Side-chain swaps in a minibinder against an NlpC/P60 domain-containing protein

Target, an NlpC/P60 domain-containing protein (possibly a single domain of it): MPWHIVNPNTENWGYCKPEGFKLPYVGREFSHGVVDCYSLCRDWYRRELGLELRNYPRRDKWWEHGENLYLENFEKEGFRQIPIAELQRGDALLMQLVSPVPNHAAIYLGDQQVLHHVQGRLSSRDVYGGYYLKNTACALRHESR

Starting minibinder, 63 residues: RTVNFDIEEDLPFFRQLLEQEGLNEYSSEEEGFRKIKEYLEKQGIESNLSDEELREMARRALQ

Backbone model:
């Protein structure tokens, strides 16, 4: 088909395509607890690796209220810490961004790039180095890998 | 653990913080600096920035 501008609600309706709406990885608007750093990571792991991570309920700026959700739960989700020198595409990075505990998660894409969604910004791919590297608390790899 | 601030990357956060504290471009740099330090202490955040660098953060955040 030469046409690739598809309205999934109309063009393919007669074919019974079960495709639901998918947010792009890049360009998301931030919404605490709904479209945030963790929801982007959840989407990436589900779409790219078939891994379903739990959707943890989380209030706005939960780290300011004494909660430590990433460190308390990553092992239950099947992740283990790895040395940063061993990073590979698909590893997760936990960071402290103006926070006493890790409050941010990114996906390492390889080639010194991360995919992540910083509070107050559109989700993006960024260079992994400098600021983000200096604020990395740990790197994580899922046990299925 | 020490948080590794960068003035450019963290400026929007501190601008919003100072606005929420009722400060603006007519407020003194010293008051902005005190509010930033109070916030970091309240949250238990150790900063890599010197006091002079935190004053620069305050000055720019108030502009």
């Amino acid at each position: 088909m030469p046409w690739h501008i598809v309205n999934p609600n109309t063009e393919n309706w007669g074919y019974c395509k079960p495709e639901g709406f998918k947010l792009p990885y890049v360009g998301r608007e931030f919404s605490h607890g709904v479209v945030d750093c963790y929801s982007l990571c959840r989407d990436w792991y589900r779409r790219e690796l078939g891994l379903e991570l739990r959707n943890y309920p989380r209030r706005d700026k939960w780290w300011e209220h004494g909660e430590n959700l990433y460190l308390e739960n990553f092992e239950k989700e099947g992740f283990r810490q790895i040395p940063i020198a061993e990073l590979q595409r698909g590893d997760a990075l936990l960071m402290q961004l103006v926070s006493p505990v890790p409050n941010h998660a990114a996906i390492y894409l390889g080639d010194q790039q991360v995919l992540h969604h910083v509070q107050g910004r559109l989700s993006s791919r960024d260079v992994y180095g400098g600021y983000y590297l200096k604020n990395t608390a740990c790197a994580l790899r899922h046990e299925s890998r | 653990r020490t948080v590794n601030f960068d003035i450019e990357e963290d400026l929007p956060f501190f601008r919003q913080l100072l606005e929420q504290e009722g400060l603006n471009e007519y407020s003194s740099e010293e008051e902005g600096f005190r509010k930033i330090k109070e916030y970091l202490e309240k949250q238990g955040i150790e900063s890599n920035l010197s006091d002079e660098e935190l004053r620069e953060m305050a000055r720019r955040a108030l502009q």

The site on the target comprised the helical residues Trp63, Glu64, Tyr131, Tyr132, Lys134 and Asn135, the strand residue Ala137, and the loop residues Lys61, Gln96, Val98, Ser99, Pro100, Gln119, Arg121 and Thr136. The starting binder met it through its N-terminal loop (Arg1, Asn4, Phe5, Asp6), helix 1 (Glu9, Asp10, Phe13), helix 2 (Tyr39, Gln43) and Ile45 in a later loop.

All structures and outcomes were computed, not measured, with effects on binding assessed from models of the complex. Each variant carried one or two swaps in the binder and was compared with its parent, the best design up to that point.

Variant 1. Methionine in place of Glu9, together with tyrosine in place of Phe13, both in helix 1, made the binder bind better in the prediction. Glu9 had formed a salt bridge with target Arg121 and packed against target Tyr131. Met9 gave up the salt bridge, kept a backbone hydrogen bond to Arg121, and lay against both Tyr131 and Tyr132, aromatic rings that suit a flexible, nonpolar side chain. Tyr13 rested on target Val98 as the phenylalanine had. Binder Asp10 and Phe14 also came to lie against Val98, while binder Ile45 left it. The gain could not be assigned to either swap alone, and both were carried forward.

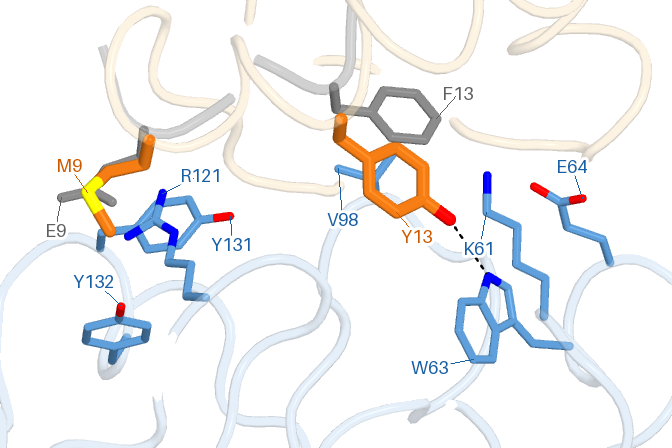
Methionine in place of Glu9 and tyrosine in place of Phe13, shown with target Glu64, Val98, Arg121, Tyr131 and Tyr132; in the close-ups, old side chains are gray, new ones orange and target residues blue. The close-ups each come from a single predicted structure, whose polar contacts are dashed; the description keeps to bonds found in a majority of the models.

Variant 2. Leucine in place of Gln43, in helix 2, was computed to be about neutral for binding. Gln43 had packed against target Glu64, and the leucine did the same while also reaching target Pro100, a natural partner for an aliphatic group. Elsewhere, binder Arg1 lost its hydrogen bond and packing with target Gln96, and binder Ile45 lost touch with target Ser99. The gain and the losses may have offset each other. The parent was retained.

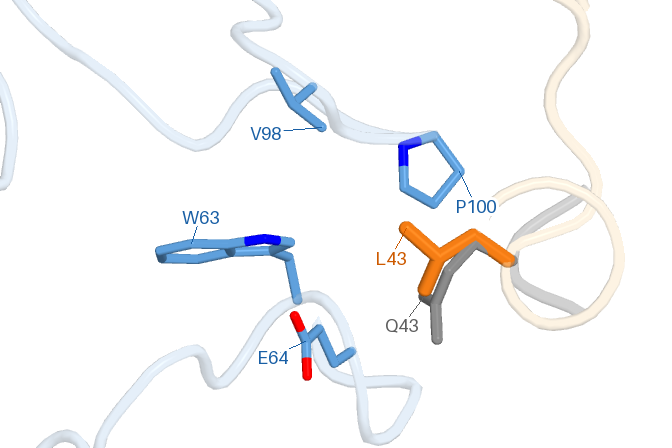
Leucine in place of Gln43, with target Trp63, Glu64, Val98 and Pro100.

Variant 3. Given arginine in place of Gln43, predicted binding dropped. The arginine formed a salt bridge with target Glu64 but no longer packed against it, and binder Asp10 lost its contact with target Val98. An ion pair near solvent often returns little once both charges have shed water, which may explain why the complementary charge did not help. Gln43 stayed.

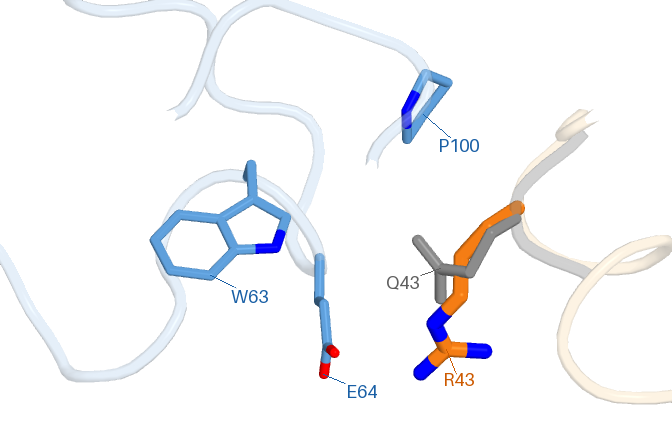
Arginine in place of Gln43, with target Trp63, Glu64 and Pro100.

Variant 4. With alanine in place of Tyr13, the binder was expected to fall far behind the parent. The tyrosine had covered target Val98 from helix 1, whereas the alanine variant could not be placed on the target with any confidence. A methyl group spans far less surface than a ring, so the swap probably removed packing on which the binding mode depended. The variant was discarded.

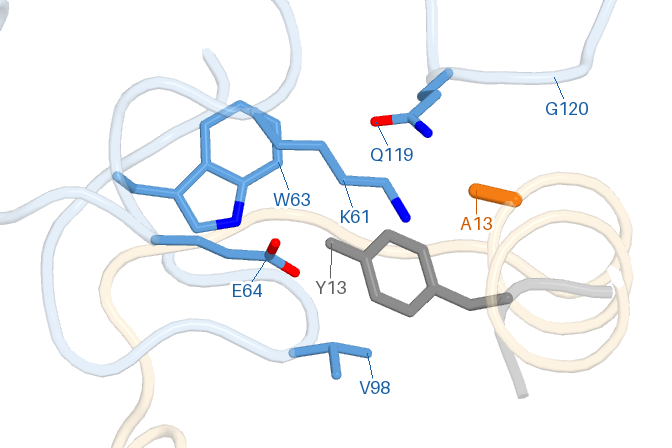
Alanine in place of Tyr13, overlaid on the parent's pose, with target Lys61, Trp63, Glu64, Val98 and Gln119.

Variant 5. With tryptophan in place of Tyr13, modelled affinity came out far behind that of the parent. Trp13 still packed on target Val98, and binder Ile45 regained that residue. However, binder Asp10 and Phe14 both lost Val98, and binder Tyr39 stopped packing against target Glu64. The larger ring system appeared to disturb its neighbors. Together with the alanine result, this suggested a space that a single ring fits best. Tyr13 was kept.

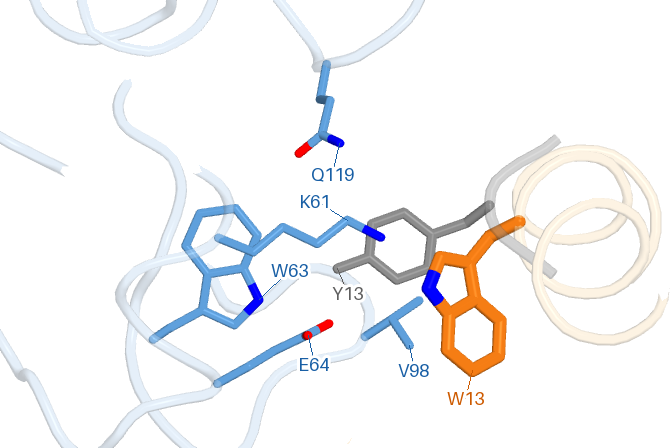
Tryptophan in place of Tyr13, with target Lys61, Trp63, Glu64, Val98 and Gln119.

Variant 6. Tyrosine in place of Asn4, in the N-terminal loop, improved predicted binding. Asn4 had packed against target Lys134 and hydrogen-bonded to its backbone. The tyrosine lost that bond but kept the packing, preserved the binder's backbone hydrogen bond to target Asn135, and added packing against target Tyr131. A ring can lie against both another aromatic group and the aliphatic stem of a lysine, and this broader contact plausibly outweighed the lost bond. The variant became the parent.

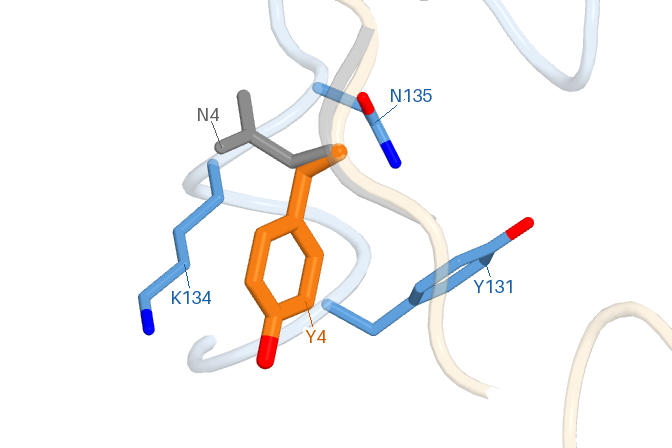
Tyrosine in place of Asn4, with target Tyr131, Lys134 and Asn135.

Variant 7. Methionine in place of Val3, in the same loop, was computed to be negative for binding. The valine had only grazed target Gln96, Val98, Ser99 and Asn135, while the methionine packed against Gln96. The contacts did not explain the decline, although a branched residue may hold a loop more firmly than a flexible one. Val3 was retained.

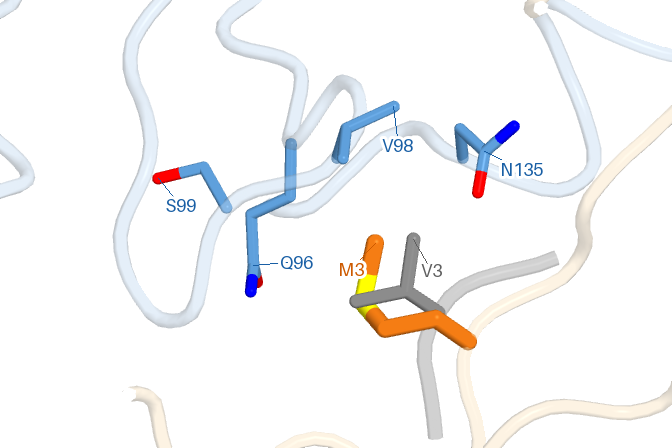
Methionine in place of Val3, with target Gln96, Val98, Ser99 and Asn135.

Variant 8. Given asparagine in place of Asp10 and glutamine in place of Tyr13, predicted binding fell steeply, and no reliable complex emerged. In the parent, Asp10 packed against target Val98 and Tyr131 and hydrogen-bonded to the latter. Tyr13 by this stage packed against target Lys61, Val98 and Gln119 and hydrogen-bonded to target Glu64. The swaps removed a charge and a ring from the same face of helix 1. Losing the ring might have sufficed, as in variant 4, but the two effects were not separated. Neither swap was kept.

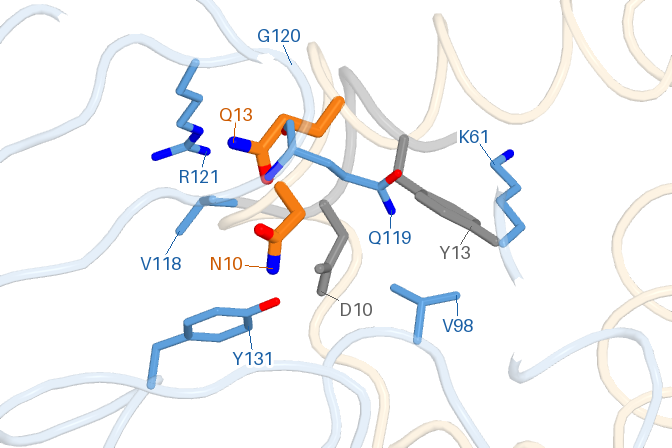
Asparagine in place of Asp10 and glutamine in place of Tyr13, overlaid on the parent's pose, with target Lys61, Val98, Gln119, Arg121 and Tyr131.

Variant 9. With histidine in place of Asp6, in the loop leading into helix 1, the binder was expected to rank far below the parent. Asp6 had simply packed against target Tyr131, yet the histidine variant had no dependable position on the target. That contact alone hardly explained so large an effect. Aspartate often stabilizes turns and the starts of helices, so it may have been shaping the binder itself. The parent was unchanged.

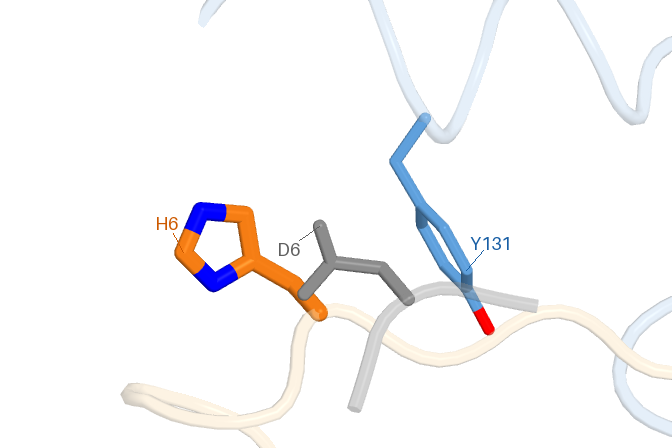
Histidine in place of Asp6, overlaid on the parent's pose, with target Tyr131.

Variant 10. With aspartate in place of Tyr4 and tyrosine in place of Gln16, modelled affinity came out far behind, and the bound arrangement was uncertain. Tyr4 had lain against target Tyr131 and Lys134, while Gln16, in helix 1, had hydrogen-bonded to target Lys61. One swap replaced a packing ring with a short acid, and the other put a bulky ring where an amide had served. Either or both could have been responsible, and both were dropped.

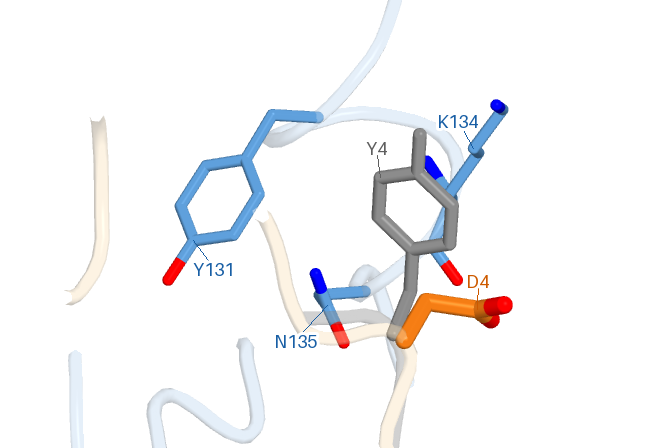
Aspartate in place of Tyr4, with target Tyr131, Lys134 and Asn135.

Variant 11. Valine in place of Asp6 made the binder bind much worse in the prediction. Although valine might seem a reasonable partner for target Tyr131, on which the aspartate had packed, no credible pose was obtained. With both an aromatic and an aliphatic replacement faring badly, the position seemed to need something other than packing, perhaps the short carboxylate's influence on the loop. Asp6 stayed.

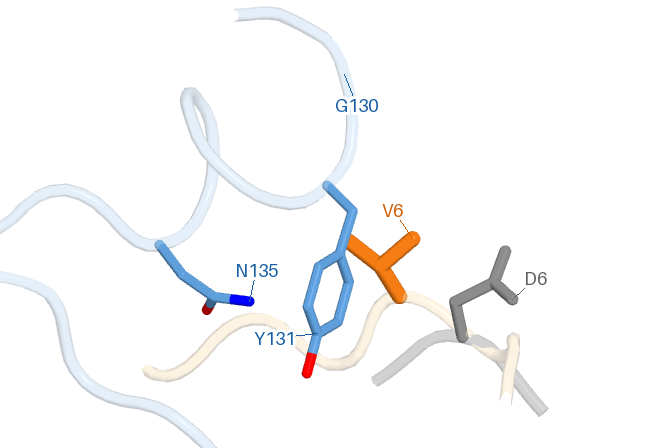
Valine in place of Asp6, overlaid on the parent's pose, with target Gly130, Tyr131 and Asn135.

Variant 12. Lysine in place of Asp10 was computed to be strongly negative for binding, and it left the binder's placement unresolved. Asp10 had sat against target Val98 and Tyr131 and hydrogen-bonded to the tyrosine. Lysine is longer, cannot accept a hydrogen bond through its charged amine, and would bring positive charge near target Arg121. Any of these could have mattered. Together with variant 8, the result was consistent with a preference for a short acid, and Asp10 was retained.

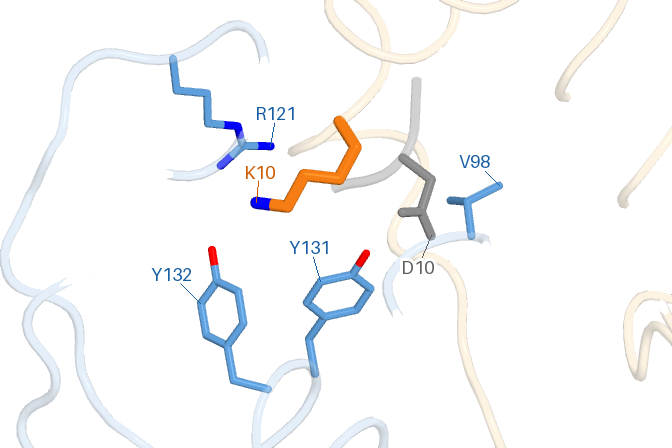
Lysine in place of Asp10, overlaid on the parent's pose, with target Val98, Arg121, Tyr131 and Tyr132.

Variant 13. Given threonine in place of Tyr4, predicted binding declined. The threonine maintained the packing on target Lys134 and the backbone hydrogen bond to target Asn135, but it did not reach target Tyr131. The original asparagine had lacked the same contact, which supported the inference that the tyrosine's advantage lay in ring-to-ring packing. Tyr4 was kept.

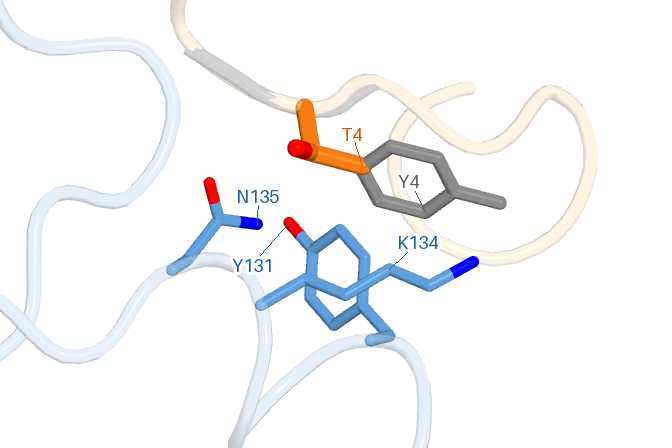
Threonine in place of Tyr4, with target Tyr131, Lys134 and Asn135.

Variant 14. Arginine in place of Gln43, now on the parent carrying Tyr4, was expected to come out behind that parent. This time the arginine both formed the salt bridge with target Glu64 and preserved the packing that glutamine had provided. Lost packing therefore could not account for both arginine results, and the contacts left this one unexplained. The cost of desolvating and ordering a long charged side chain remained a possibility. Gln43 was again retained.

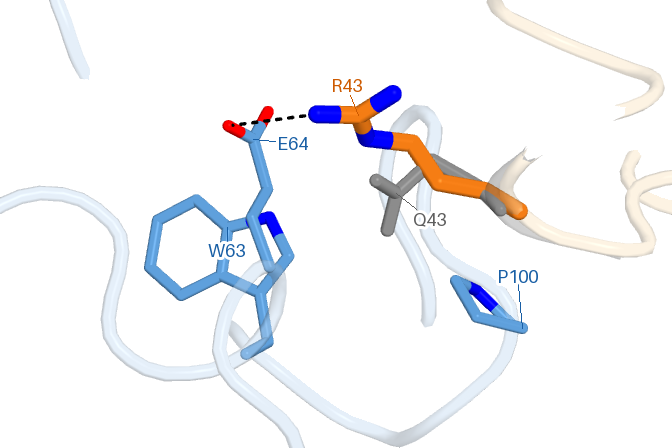
Arginine in place of Gln43, with target Trp63, Glu64 and Pro100.

Variant 15. With threonine in place of Tyr4 and phenylalanine in place of Tyr13, modelled affinity came out far behind the parent's. Thr4 again missed target Tyr131. Phe13 kept the packing on target Val98 but lost the tyrosine's contacts with target Lys61 and Gln119 and, having no hydroxyl, the hydrogen bond to target Glu64. Because Thr4 alone had cost less in variant 13, the hydroxyl at position 13 probably contributed, at least in this background. Both tyrosines stayed.

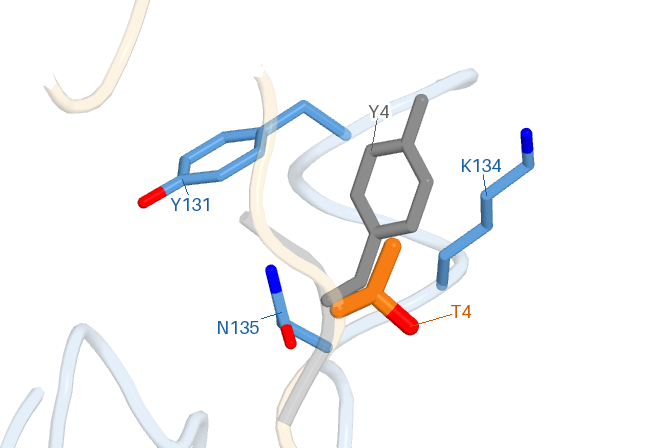
Threonine in place of Tyr4, with target Tyr131, Lys134 and Asn135.

Variant 16. Leucine in place of Phe5, in the N-terminal loop, made the binder bind better in the prediction. Both side chains packed on target Val98, but with leucine present, binder Ile45 returned to that residue as well. The smaller aliphatic group may have let the binder's nonpolar side chains close more snugly around the valine. This variant became the parent.

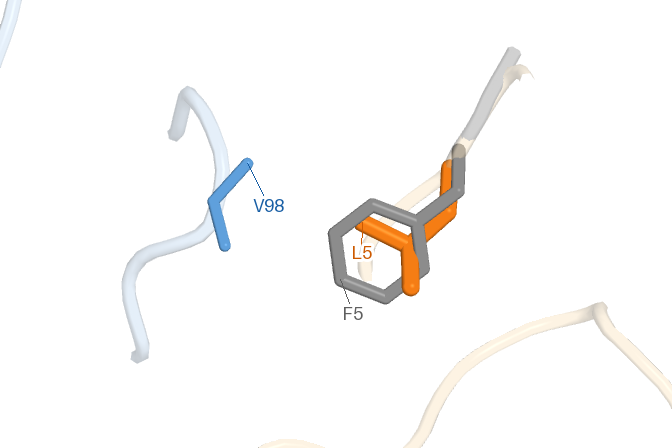
Leucine in place of Phe5, with target Val98.

Variant 17. Valine in place of Leu5, combined with threonine in place of Gln43, was computed to be unfavorable for binding. Val5 made no consistent contact with the target, where leucine had reached Val98. Thr43 merely brushed target Glu64 and Pro100, where glutamine had packed against Glu64. Both replacements appeared too short to span the gap, though their separate costs were unknown. Neither was carried forward.

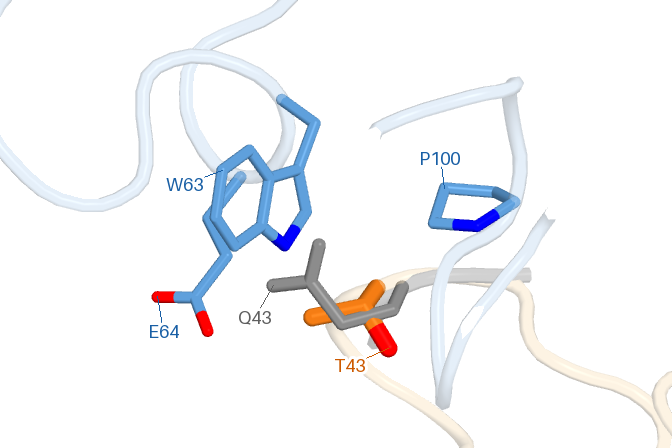
Threonine in place of Gln43, with target Trp63, Glu64 and Pro100.

Variant 18. Given methionine in place of Arg1 and glutamate in place of Asp6, predicted binding dropped sharply, and the complex could not be modelled with confidence. In the parent, Arg1 hydrogen-bonded to the backbone of target Lys134 and Thr136, which a methionine side chain cannot do. Glutamate kept the charge of Asp6, the residue packed on target Tyr131, but extended it by a methylene. The result fitted the earlier sensitivity of position 6, although the loss of Arg1 could also have caused it. The parent stood.

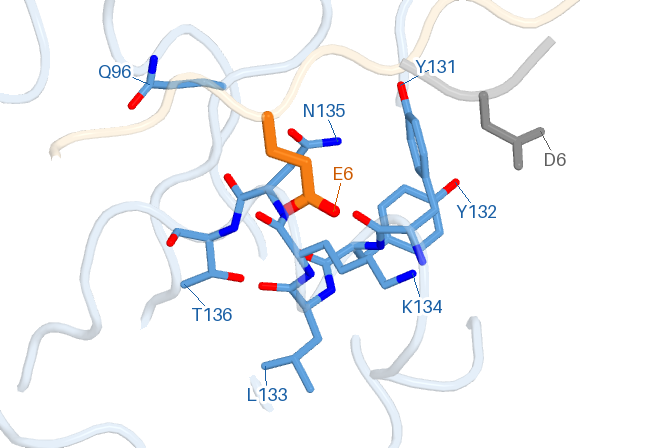
Glutamate in place of Asp6, overlaid on the parent's pose, with target Gln96, Tyr131, Lys134, Asn135 and Thr136.

The best design overall was variant 16, which differed from the start by tyrosine in place of Asn4, leucine in place of Phe5, methionine in place of Glu9 and tyrosine in place of Phe13. It was predicted to bind far better than the starting design, and its interface was modelled with confidence.

Final sequence: RTVYLDIEMDLPYFRQLLEQEGLNEYSSEEEGFRKIKEYLEKQGIESNLSDEELREMARRALQ

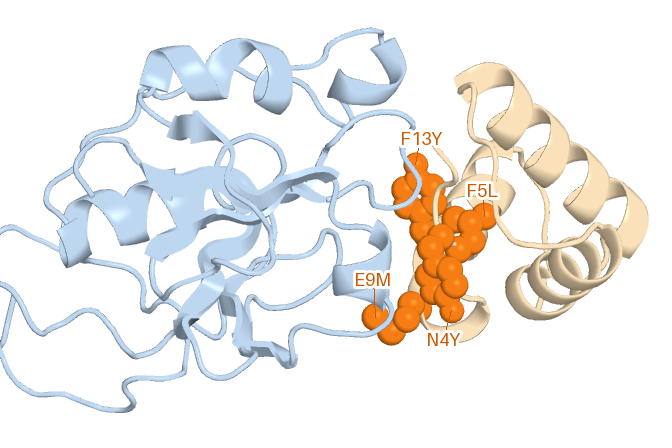
The whole final complex, with the target in pale blue, the binder in pale orange and the side chains that differ from the start as orange spheres.

The predictions favored a binder that enclosed two features of the target, Val98 and Tyr131. Val98 was surrounded by binder Leu5, Asp10, Tyr13, Phe14 and Ile45, with Ile45 extending to target Ser99 and Pro100. Position 5 did best with a medium-sized aliphatic side chain, and position 13 with tyrosine, whose ring covered Val98 while its hydroxyl bonded to target Glu64. Target Tyr131 was met by an aromatic ring at position 4, short acids at positions 6 and 10, and methionine at position 9, which also reached target Tyr132 but was never tested alone. Around these, binder Arg1 bonded to the target backbone at Lys134 and Thr136, and binder Tyr39 and Gln43 engaged target Glu64, with leucine about as good as glutamine at position 43.

The predictions disfavored a much smaller or larger residue at position 13, every replacement tried for Asp6, a positive charge at position 10 or 43, a small side chain at position 4, and methionine at position 3. Overall, they favored closely fitted packing around target Val98 and Tyr131, with the binder's Asp6 and Asp10 left in place, over added bulk or an extra salt bridge.